Client: The target is Cytochrome C from Gammaproteobacteria incertae sedis, with this sequence: MRREIRYICLGLFLPLSMNGSVQAETDTAAELQDHRQLVEMPAKTRALMRADMQDHLAALTTIFALLADDQYEKAGEVAEQRMGKSTMGKHRESGVPPGRYMPLAMRELGWGMHESASELAEVAKQGDVNKTYTALQKLTAGCVGCHMAYRTR

The starting minibinder is: MTEEDELLLKQFARYASLEGITLEELVNDPEKFDEVSAKIFSFFSDEEQEKIKELIKQLREEQ

This is the structural model for those sequences.
């Protein structure tokens, strides 16, 4: 007349299962460890950067859509307005702009990305698919270079 | 001047160019330097800001 004793025995079994799972995940996690350089930033700064990175990805999707519709000059306008050199003052008034916390080499890559977006804006006006894709590749190579080298968390 | 110092100064000059001011103008006009740096120093760490001030002073003394 007491089924509660079997419930207590089931609770003691869970720690053993978790211990085995934790050990296996720990070994896998060590093998997959992120080797990028951690850049320390305030939480507000990381939020600003995350919003910028999401906006840049949205800008690239818009650029591709405009190019697919033969709207080369408009694609270039999006590149400048969303990613170009004209956007570099964007977070000045935040008190914690991302550049403040970047290593010199990371800030150099960031500048190169903005320059490449402005270059794409000018090249796209020519309406040449090969020149436009070349400028796009240079821009996205800048994105890859930074994202493969640095992390914020 | 080290390679890192040269890169830091180059980056400061790039930010100043967004304000329409050249490195030569910043070196030759301390009042312009103060005005422009108030707008762009927030993009640099406190340590980098002090280094930039030192580098600009060195360039002034070399003229």
């Amino acid at each position: 007349m007491r089924r509660e004793i079997r419930y207590i025995c089931l609770g003691l079994f869970l720690p053993l299962s978790m211990n085995g799972s934790v050990q296996a995940e720990t070994d896998t996690a060590a093998e997959l460890q992120d080797h990028r350089q951690l850049v320390e930033m305030p939480a507000k700064t990381r939020a600003l950067m995350r919003a910028d990175m999401q906006d840049h990805l949205a800008a690239l999707t818009t650029i591709f859509a405009l190019l697919a519709d033969d709207q080369y000059e408009k694609a270039g306008e999006v590149a400048e307005q969303r990613m170009g050199k004209s956007t570099m003052g964007k977070h000045r008034e935040s008190g914690v702009p991302p550049g403040r916390y970047m290593p010199l080499a990371m800030r150099e890559l960031g500048w190169g990305m903005h320059e490449s977006a402005s270059e794409l804006a000018e090249v796209a006006k020519q309406g040449d698919v090969n020149k436009t894709y070349t400028a796009l590749q240079k821009l996205t190579a800048g994105c890859v270079g930074c994202h493969m080298a640095y992390r914020t968390r | 001047m080290t390679e890192e110092d040269e890169l830091l100064l180059k980056q400061f000059a790039r930010y100043a160019s967004l304000e329409g001011i050249t490195l030569e103008e910043l070196v030759n006009d301390p009042e312009k330097f103060d005005e422009v740096s108030a707008k762009i120093f927030s993009f640099f760490s406190d340590e980098e800001q002090e280094k930039i001030k030192e580098l600009i002073k060195q360039l002034r003394e070399e003229q």

Consultant: All the structures and binding outcomes here are model predictions, so experiments might show something different.

Client: The first variant is R14I, in the binder's first helix. R14 forms a salt bridge with target E108 and rests against target W111. What happens?

Consultant: Predicted affinity is far lower, so the starting design remains the baseline. I14 still meets W111 and reaches target M88, but the salt bridge is gone. In this setting, the added nonpolar contact apparently cannot make up for it.

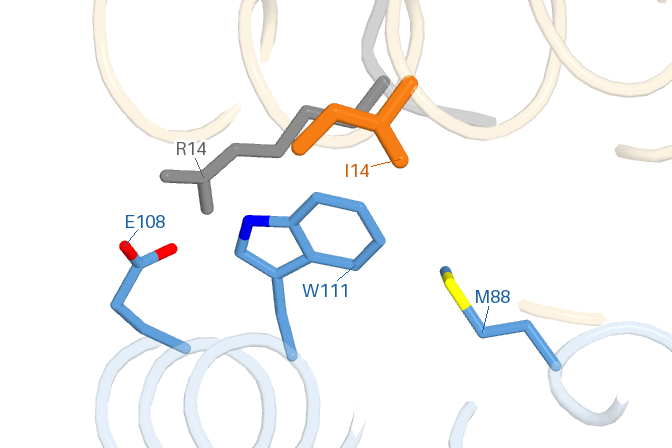
R14I beside target M88, E108 and W111, with the old side chain gray, the new one orange and target residues blue. The close-ups each come from a single predicted structure, whose polar contacts are dashed; the text follows the consensus of the predictions, so the two can differ.

Client: What about E19R? E19, further along that helix, has a salt bridge to target R92.

Consultant: This variant is a much poorer predicted binder. Its placement on the target is too uncertain to read contacts from, but the swap replaces an attraction to R92 with a like charge, a plausible cause.

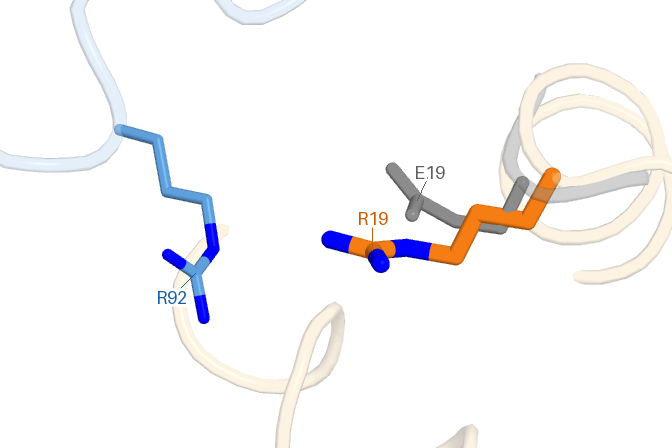
E19R shown with target R92.

Client: And L8M/E19T? In the first helix, L8 lies against target L104, while E19 pairs with target R92.

Consultant: It comes out behind in the prediction. M8 keeps the L104 contact, whereas T19 finds no lasting partner. The missing salt bridge is the likelier cause, though the two swaps are not separated.

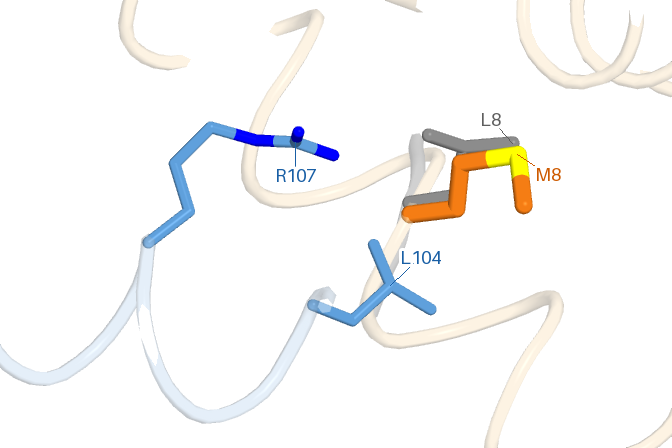
L8M shown with target L104 and R107.

Client: Next is Q11E. Q11, in the middle of the first helix, hydrogen bonds to the backbone of target L104 and to target R107, which it also leans on.

Consultant: The modelled interaction gets stronger, and this becomes the baseline. E11 forms a salt bridge with R107 and a hydrogen bond to target W111, lying against both, and binder L18 picks up target K85. A negative charge probably suits the neighboring arginine better than a neutral amide does.

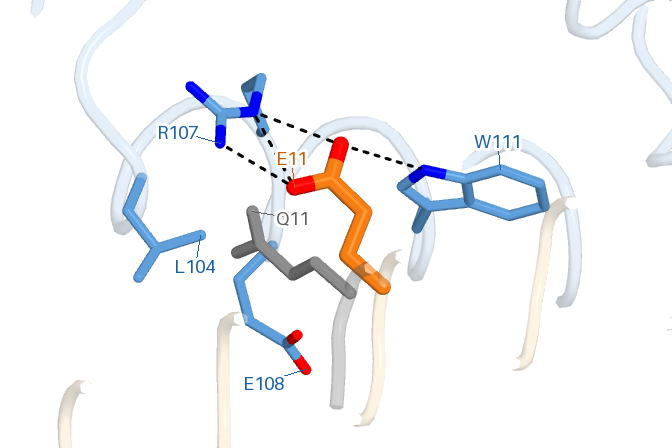
Q11E among target L104, R107, E108 and W111.

Client: How does F43E fare? F43, in the third helix, sits against target G89, R92 and P97, and its backbone hydrogen bonds to that of target R100.

Consultant: It falls far behind in the prediction. The binder docks differently, with E43 bonding to the backbone of target G99, contacting R100 and forming a salt bridge with target R107. The new arrangement seems a poor substitute for the one the ring occupies.

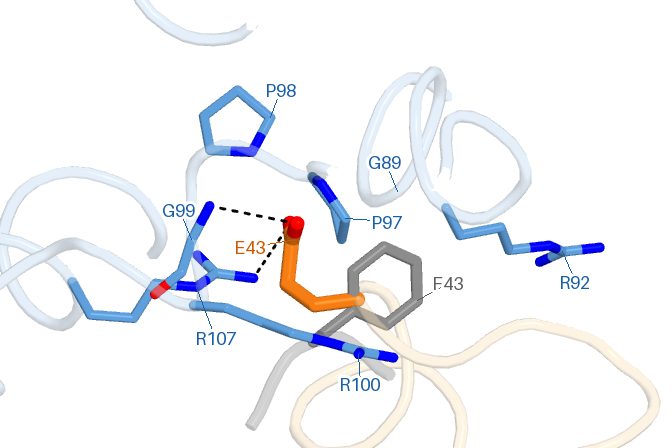
F43E with target G89, R92, P97, G99, R100 and R107.

Client: Then I40Y, in the same helix. I40 has no consistent contact with the target.

Consultant: This is a better predicted binder, so the baseline now carries Q11E/I40Y. Y40 only grazes target G89 and R92, and the backbone of binder K39 loses its hydrogen bond to R92. The larger ring may fill space at the edge of the interface, but the contacts do not really explain the gain.

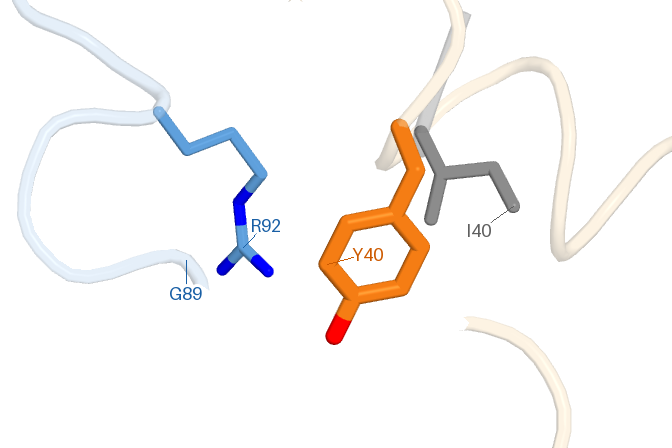
I40Y near target G89 and R92.

Client: What does S42I do? S42, also in the third helix, just brushes target R92, P97 and R100.

Consultant: Predicted affinity is about the same, and the swap is not kept. I42 settles more fully against R92 and P97, yet extra nonpolar contact here appears to be worth little.

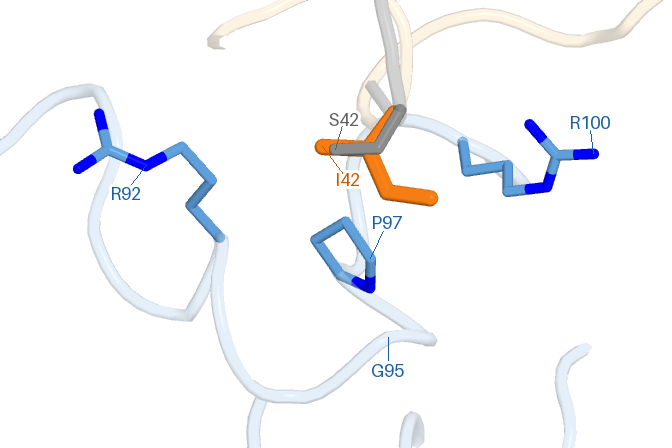
S42I beside target R92, P97 and R100.

Client: E11Q restores the original glutamine. E11 currently has the salt bridge to target R107 and the hydrogen bond to target W111.

Consultant: The modelled interaction gets weaker, so E11 stays. Q11 still touches R107 and hydrogen bonds to target E108 and W111, but has no charge to pair. Binder R14 also loses a salt bridge to target E115, and binder L18 leaves target M88. Swaps in both directions thus point to the value of the acid.

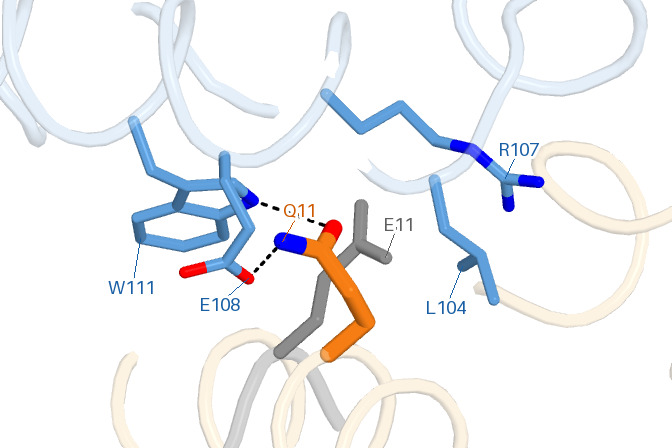
E11Q among target L104, R107, E108 and W111.

Client: What about F43E on the baseline containing Y40? F43 still lies against target G89, R92 and P97, with its backbone bond to target R100.

Consultant: It comes out roughly level in the prediction, and the baseline is unchanged. E43 keeps R92, P97 and the R100 bond, and adds a hydrogen bond to the backbone of target G99. Elsewhere, binder Y15 replaces L18 against target M88, and binder L7 loses target L104 and E108. Binder K39 regains its backbone bond to R92, but brings a like charge close. Gains and losses may cancel, and Y40 seems to make the glutamate tolerable.

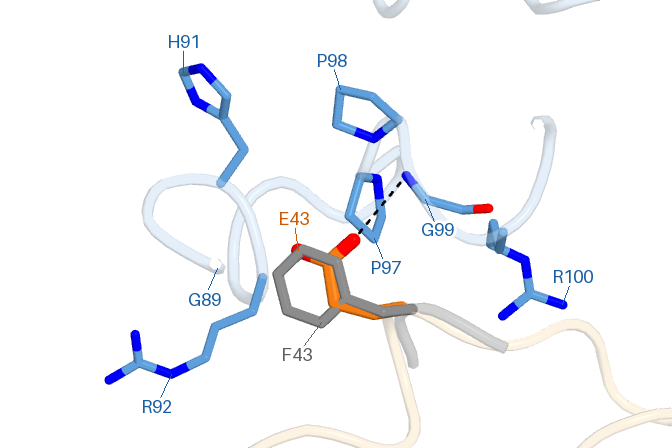
F43E with target G89, R92, P97, G99 and R100.

Client: Next, L8Y/R14A. L8 touches target L104, and R14 bridges to target E108 and E115 while resting on W111.

Consultant: Predicted affinity is much lower. Y8 keeps L104, but A14 makes only slight contact with target M88. Binder K10 loses a salt bridge to E108, E11 loses its hydrogen bond to W111, and binder Y15 shifts from W111 to M88. I suspect the alanine, which supplies neither charge nor bulk, although Y8 may contribute.

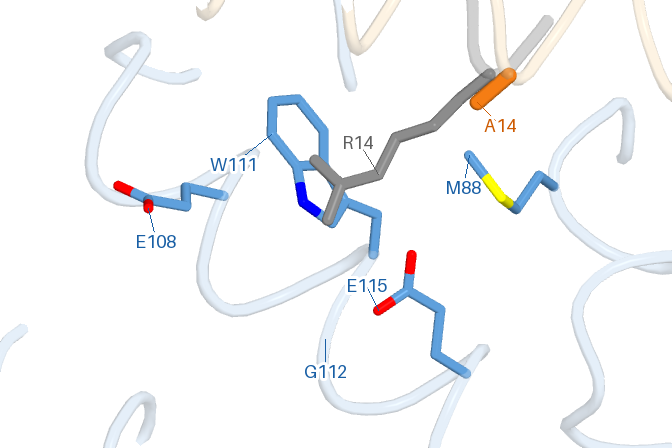
R14A near target M88, E108, W111 and E115.

Client: And L7P/Y15F? Both are in the first helix, L7 against target L104 and E108, and Y15 against target W111.

Consultant: The pair makes a poorer predicted binder. F15 holds on to W111, but P7 touches only L104, and binder L8 loses its own contact there. Proline lacks the backbone hydrogen that a helix uses for bonding, so it may distort this stretch.

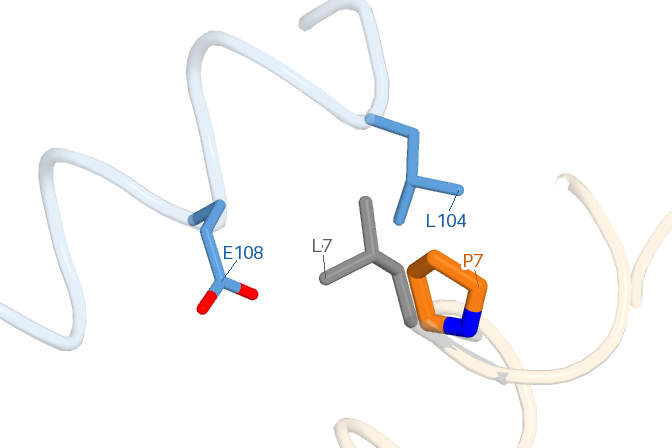
L7P beside target L104 and E108.

Client: What does Y15F do alone, given that the tyrosine lies against target W111?

Consultant: The modelled interaction is essentially unchanged, and the baseline keeps Y15. F15 makes the same contact, so the hydroxyl looks dispensable. That points to proline as the trouble in the previous variant.

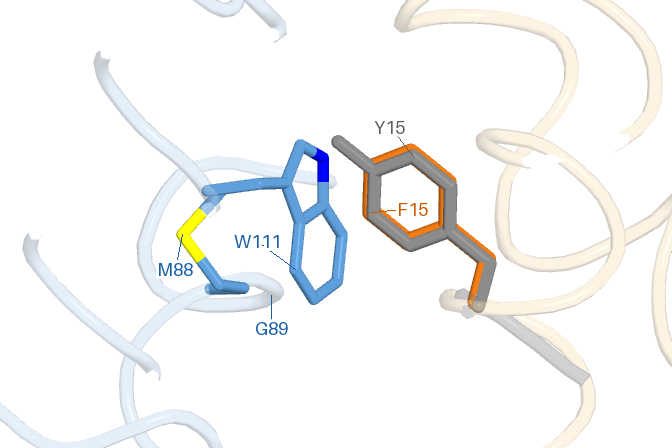
Y15F with target M88, G89 and W111.

Client: How about F43Q? It replaces the ring that meets target G89, R92 and P97, beside the backbone bond to target R100.

Consultant: It comes out neither ahead nor behind in the prediction, and is not carried forward. Q43 retains R92 and the backbone bond. Binder Y40 and S42 engage R92 more closely, and binder Y15 takes over target M88 from L18. These neighbors may compensate for the missing ring.

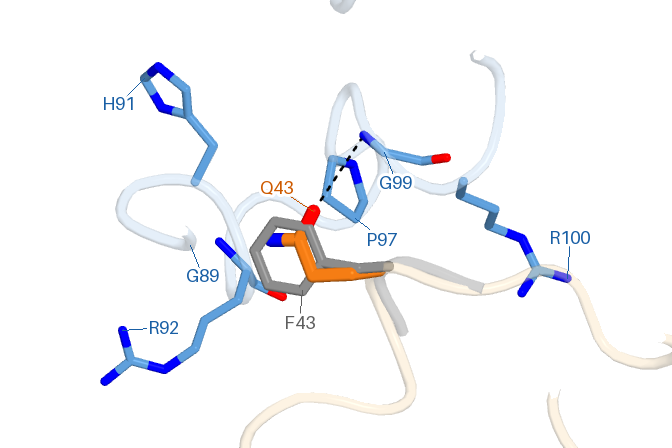
F43Q among target G89, R92, P97 and R100.

Client: Then E4F/Y15N. E4, near the start of the first helix, is only lightly in touch with target L104, and Y15 rests on target W111.

Consultant: The modelled interaction gets far weaker. F4 sits against L104, but N15 hardly reaches W111. Binder E11 loses its hydrogen bond to W111, and binder L7 loses target E108. Since phenylalanine is tolerated at 15, losing the ring is a reasonable explanation, though F4 cannot be cleared.

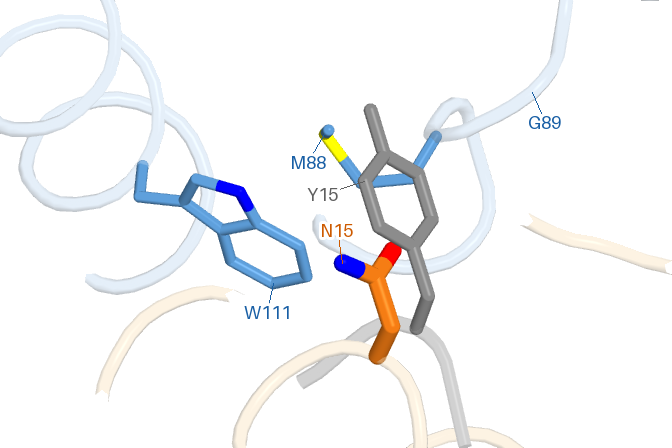
Y15N with target M88, G89 and W111.

Client: What happens with R14I/Y15F? R14 pairs with target E108 and E115, and both old residues contact target W111.

Consultant: Predicted affinity is lower. I14 lies against target M88 and W111, and F15 moves to M88. The arginine's salt bridges disappear, as do the links from binder K10 to E108, E11's hydrogen bond to W111 and binder L8's contact with target L104. Y15F is neutral alone, so R14I probably accounts for the drop.

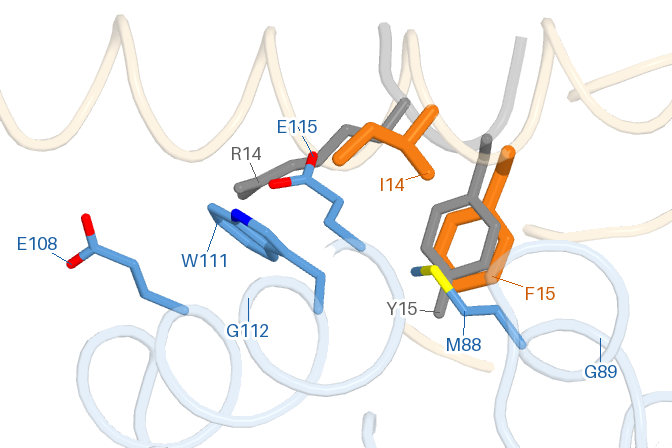
R14I/Y15F near target M88, E108, W111 and E115.

Client: And L7I, where the leucine touches target L104 and E108?

Consultant: It is about as good a predicted binder as the baseline, which keeps L7. I7 reaches the same residues, suggesting that either branched nonpolar side chain fits.

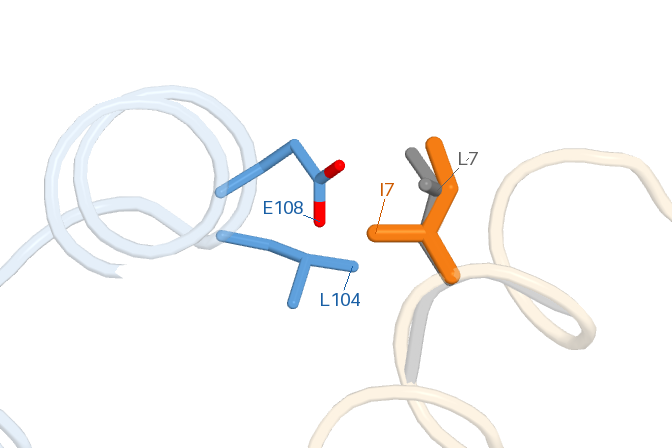
L7I beside target L104 and E108.

Client: Next is R14I/F43E. R14 has its salt bridges to target E108 and E115 and its contact with W111. F43 meets target G89, R92 and P97 and bonds to R100 through the backbone.

Consultant: This variant comes out ahead in the prediction, and both swaps join the baseline. I14 rests on target M88 and W111. E43 keeps the phenylalanine's contacts and adds hydrogen bonds to the backbone of target R92 and G99. Binder L7 gains W111, Y15 moves from W111 to M88, and K39 regains its backbone bond to R92, although binder K10 loses its salt bridge and E11 its hydrogen bond to W111.

Neither swap helps in the earlier variants, so they appear to depend on each other. Perhaps giving up the arginine's salt bridges lets the binder settle where E43 fits the target's backbone better.

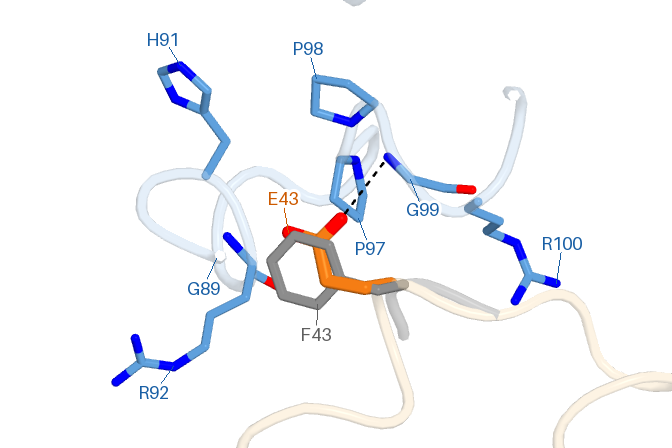
F43E, made together with R14I, among target G89, R92, P97, G99 and R100.

Client: What does E43M do from there? E43 contacts target G89, R92 and P97 and bonds to the backbone at R92, G99 and R100.

Consultant: The result is a poorer predicted binder, so E43 stays. M43 covers the same surface and keeps the backbone bond to R100, but loses the hydrogen bonds to R92 and G99. With I14 present, those polar contacts seem to matter more than simply filling the space.

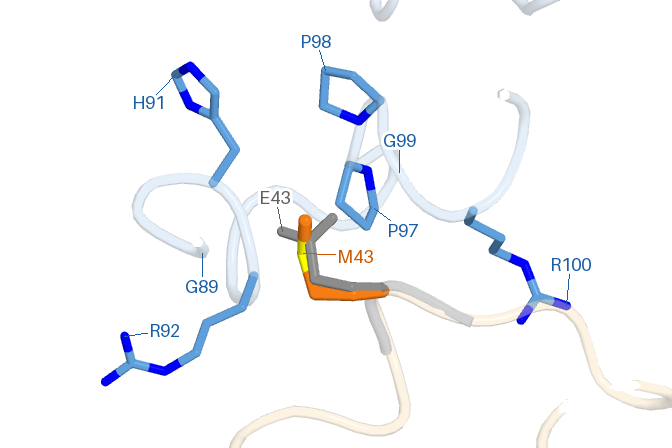
E43M with target G89, R92, P97, G99 and R100.

Client: And S42D? In this baseline, S42 hydrogen bonds to the backbone of target R92.

Consultant: Predicted affinity hardly moves, and S42 is retained. D42 only skims target R92, P97 and R100, forming no salt bridge with either arginine, which may be why the charge brings no benefit. Binder E4 loses target L104 and binder L7 loses target W111, at little apparent cost.

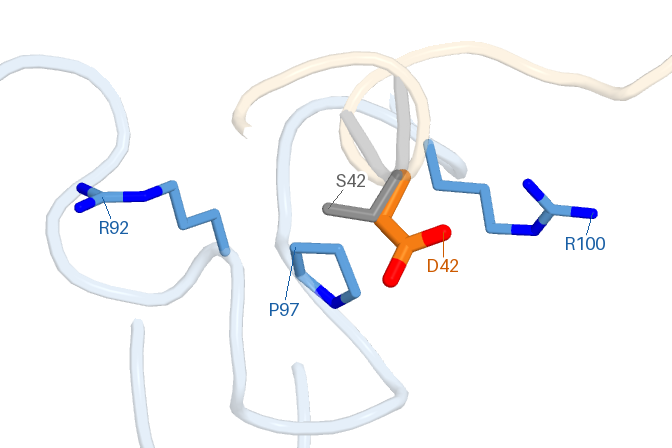
S42D near target R92, P97 and R100.

Client: Which design is best overall?

Consultant: The one carrying Q11E/R14I/I40Y/F43E. It is a far better predicted binder than the starting design, and its interface is modelled with confidence. Its sequence is: MTEEDELLLKEFAIYASLEGITLEELVNDPEKFDEVSAKYFSEFSDEEQEKIKELIKQLREEQ

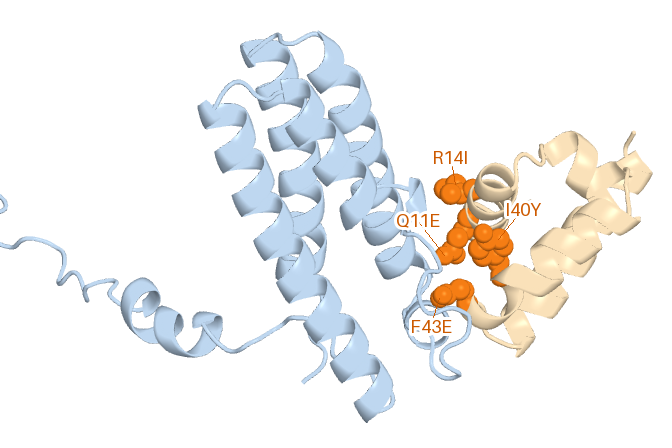
The final complex, with the target pale blue, the binder pale orange and the side chains of Q11E/R14I/I40Y/F43E as orange spheres.

Client: So what does this target want from a binder?

Consultant: The predictions favor nonpolar side chains along the binder's first helix: L7 and L8 against target L104, I14 against target M88 and W111, and an aromatic ring at 15. They also favor acids facing the target's arginines, most clearly binder E11 with target R107. Binder D46 and E48 pair with target R100 and R107, though no variant tests them. Binder E19 looks worth keeping, even though its salt bridge is not among the final contacts.

Across from the target's stretch from G89 to R100, the predictions favor tyrosine at binder position 40 and a glutamate at 43 that bonds to the target's backbone, while position 42 is tolerant. I14 and E43 are favored only together; without E43, position 14 does better as arginine. The things to avoid are a positive charge at 19, removing the charge at 11, and probably proline at 7 or small side chains at 14 and 15.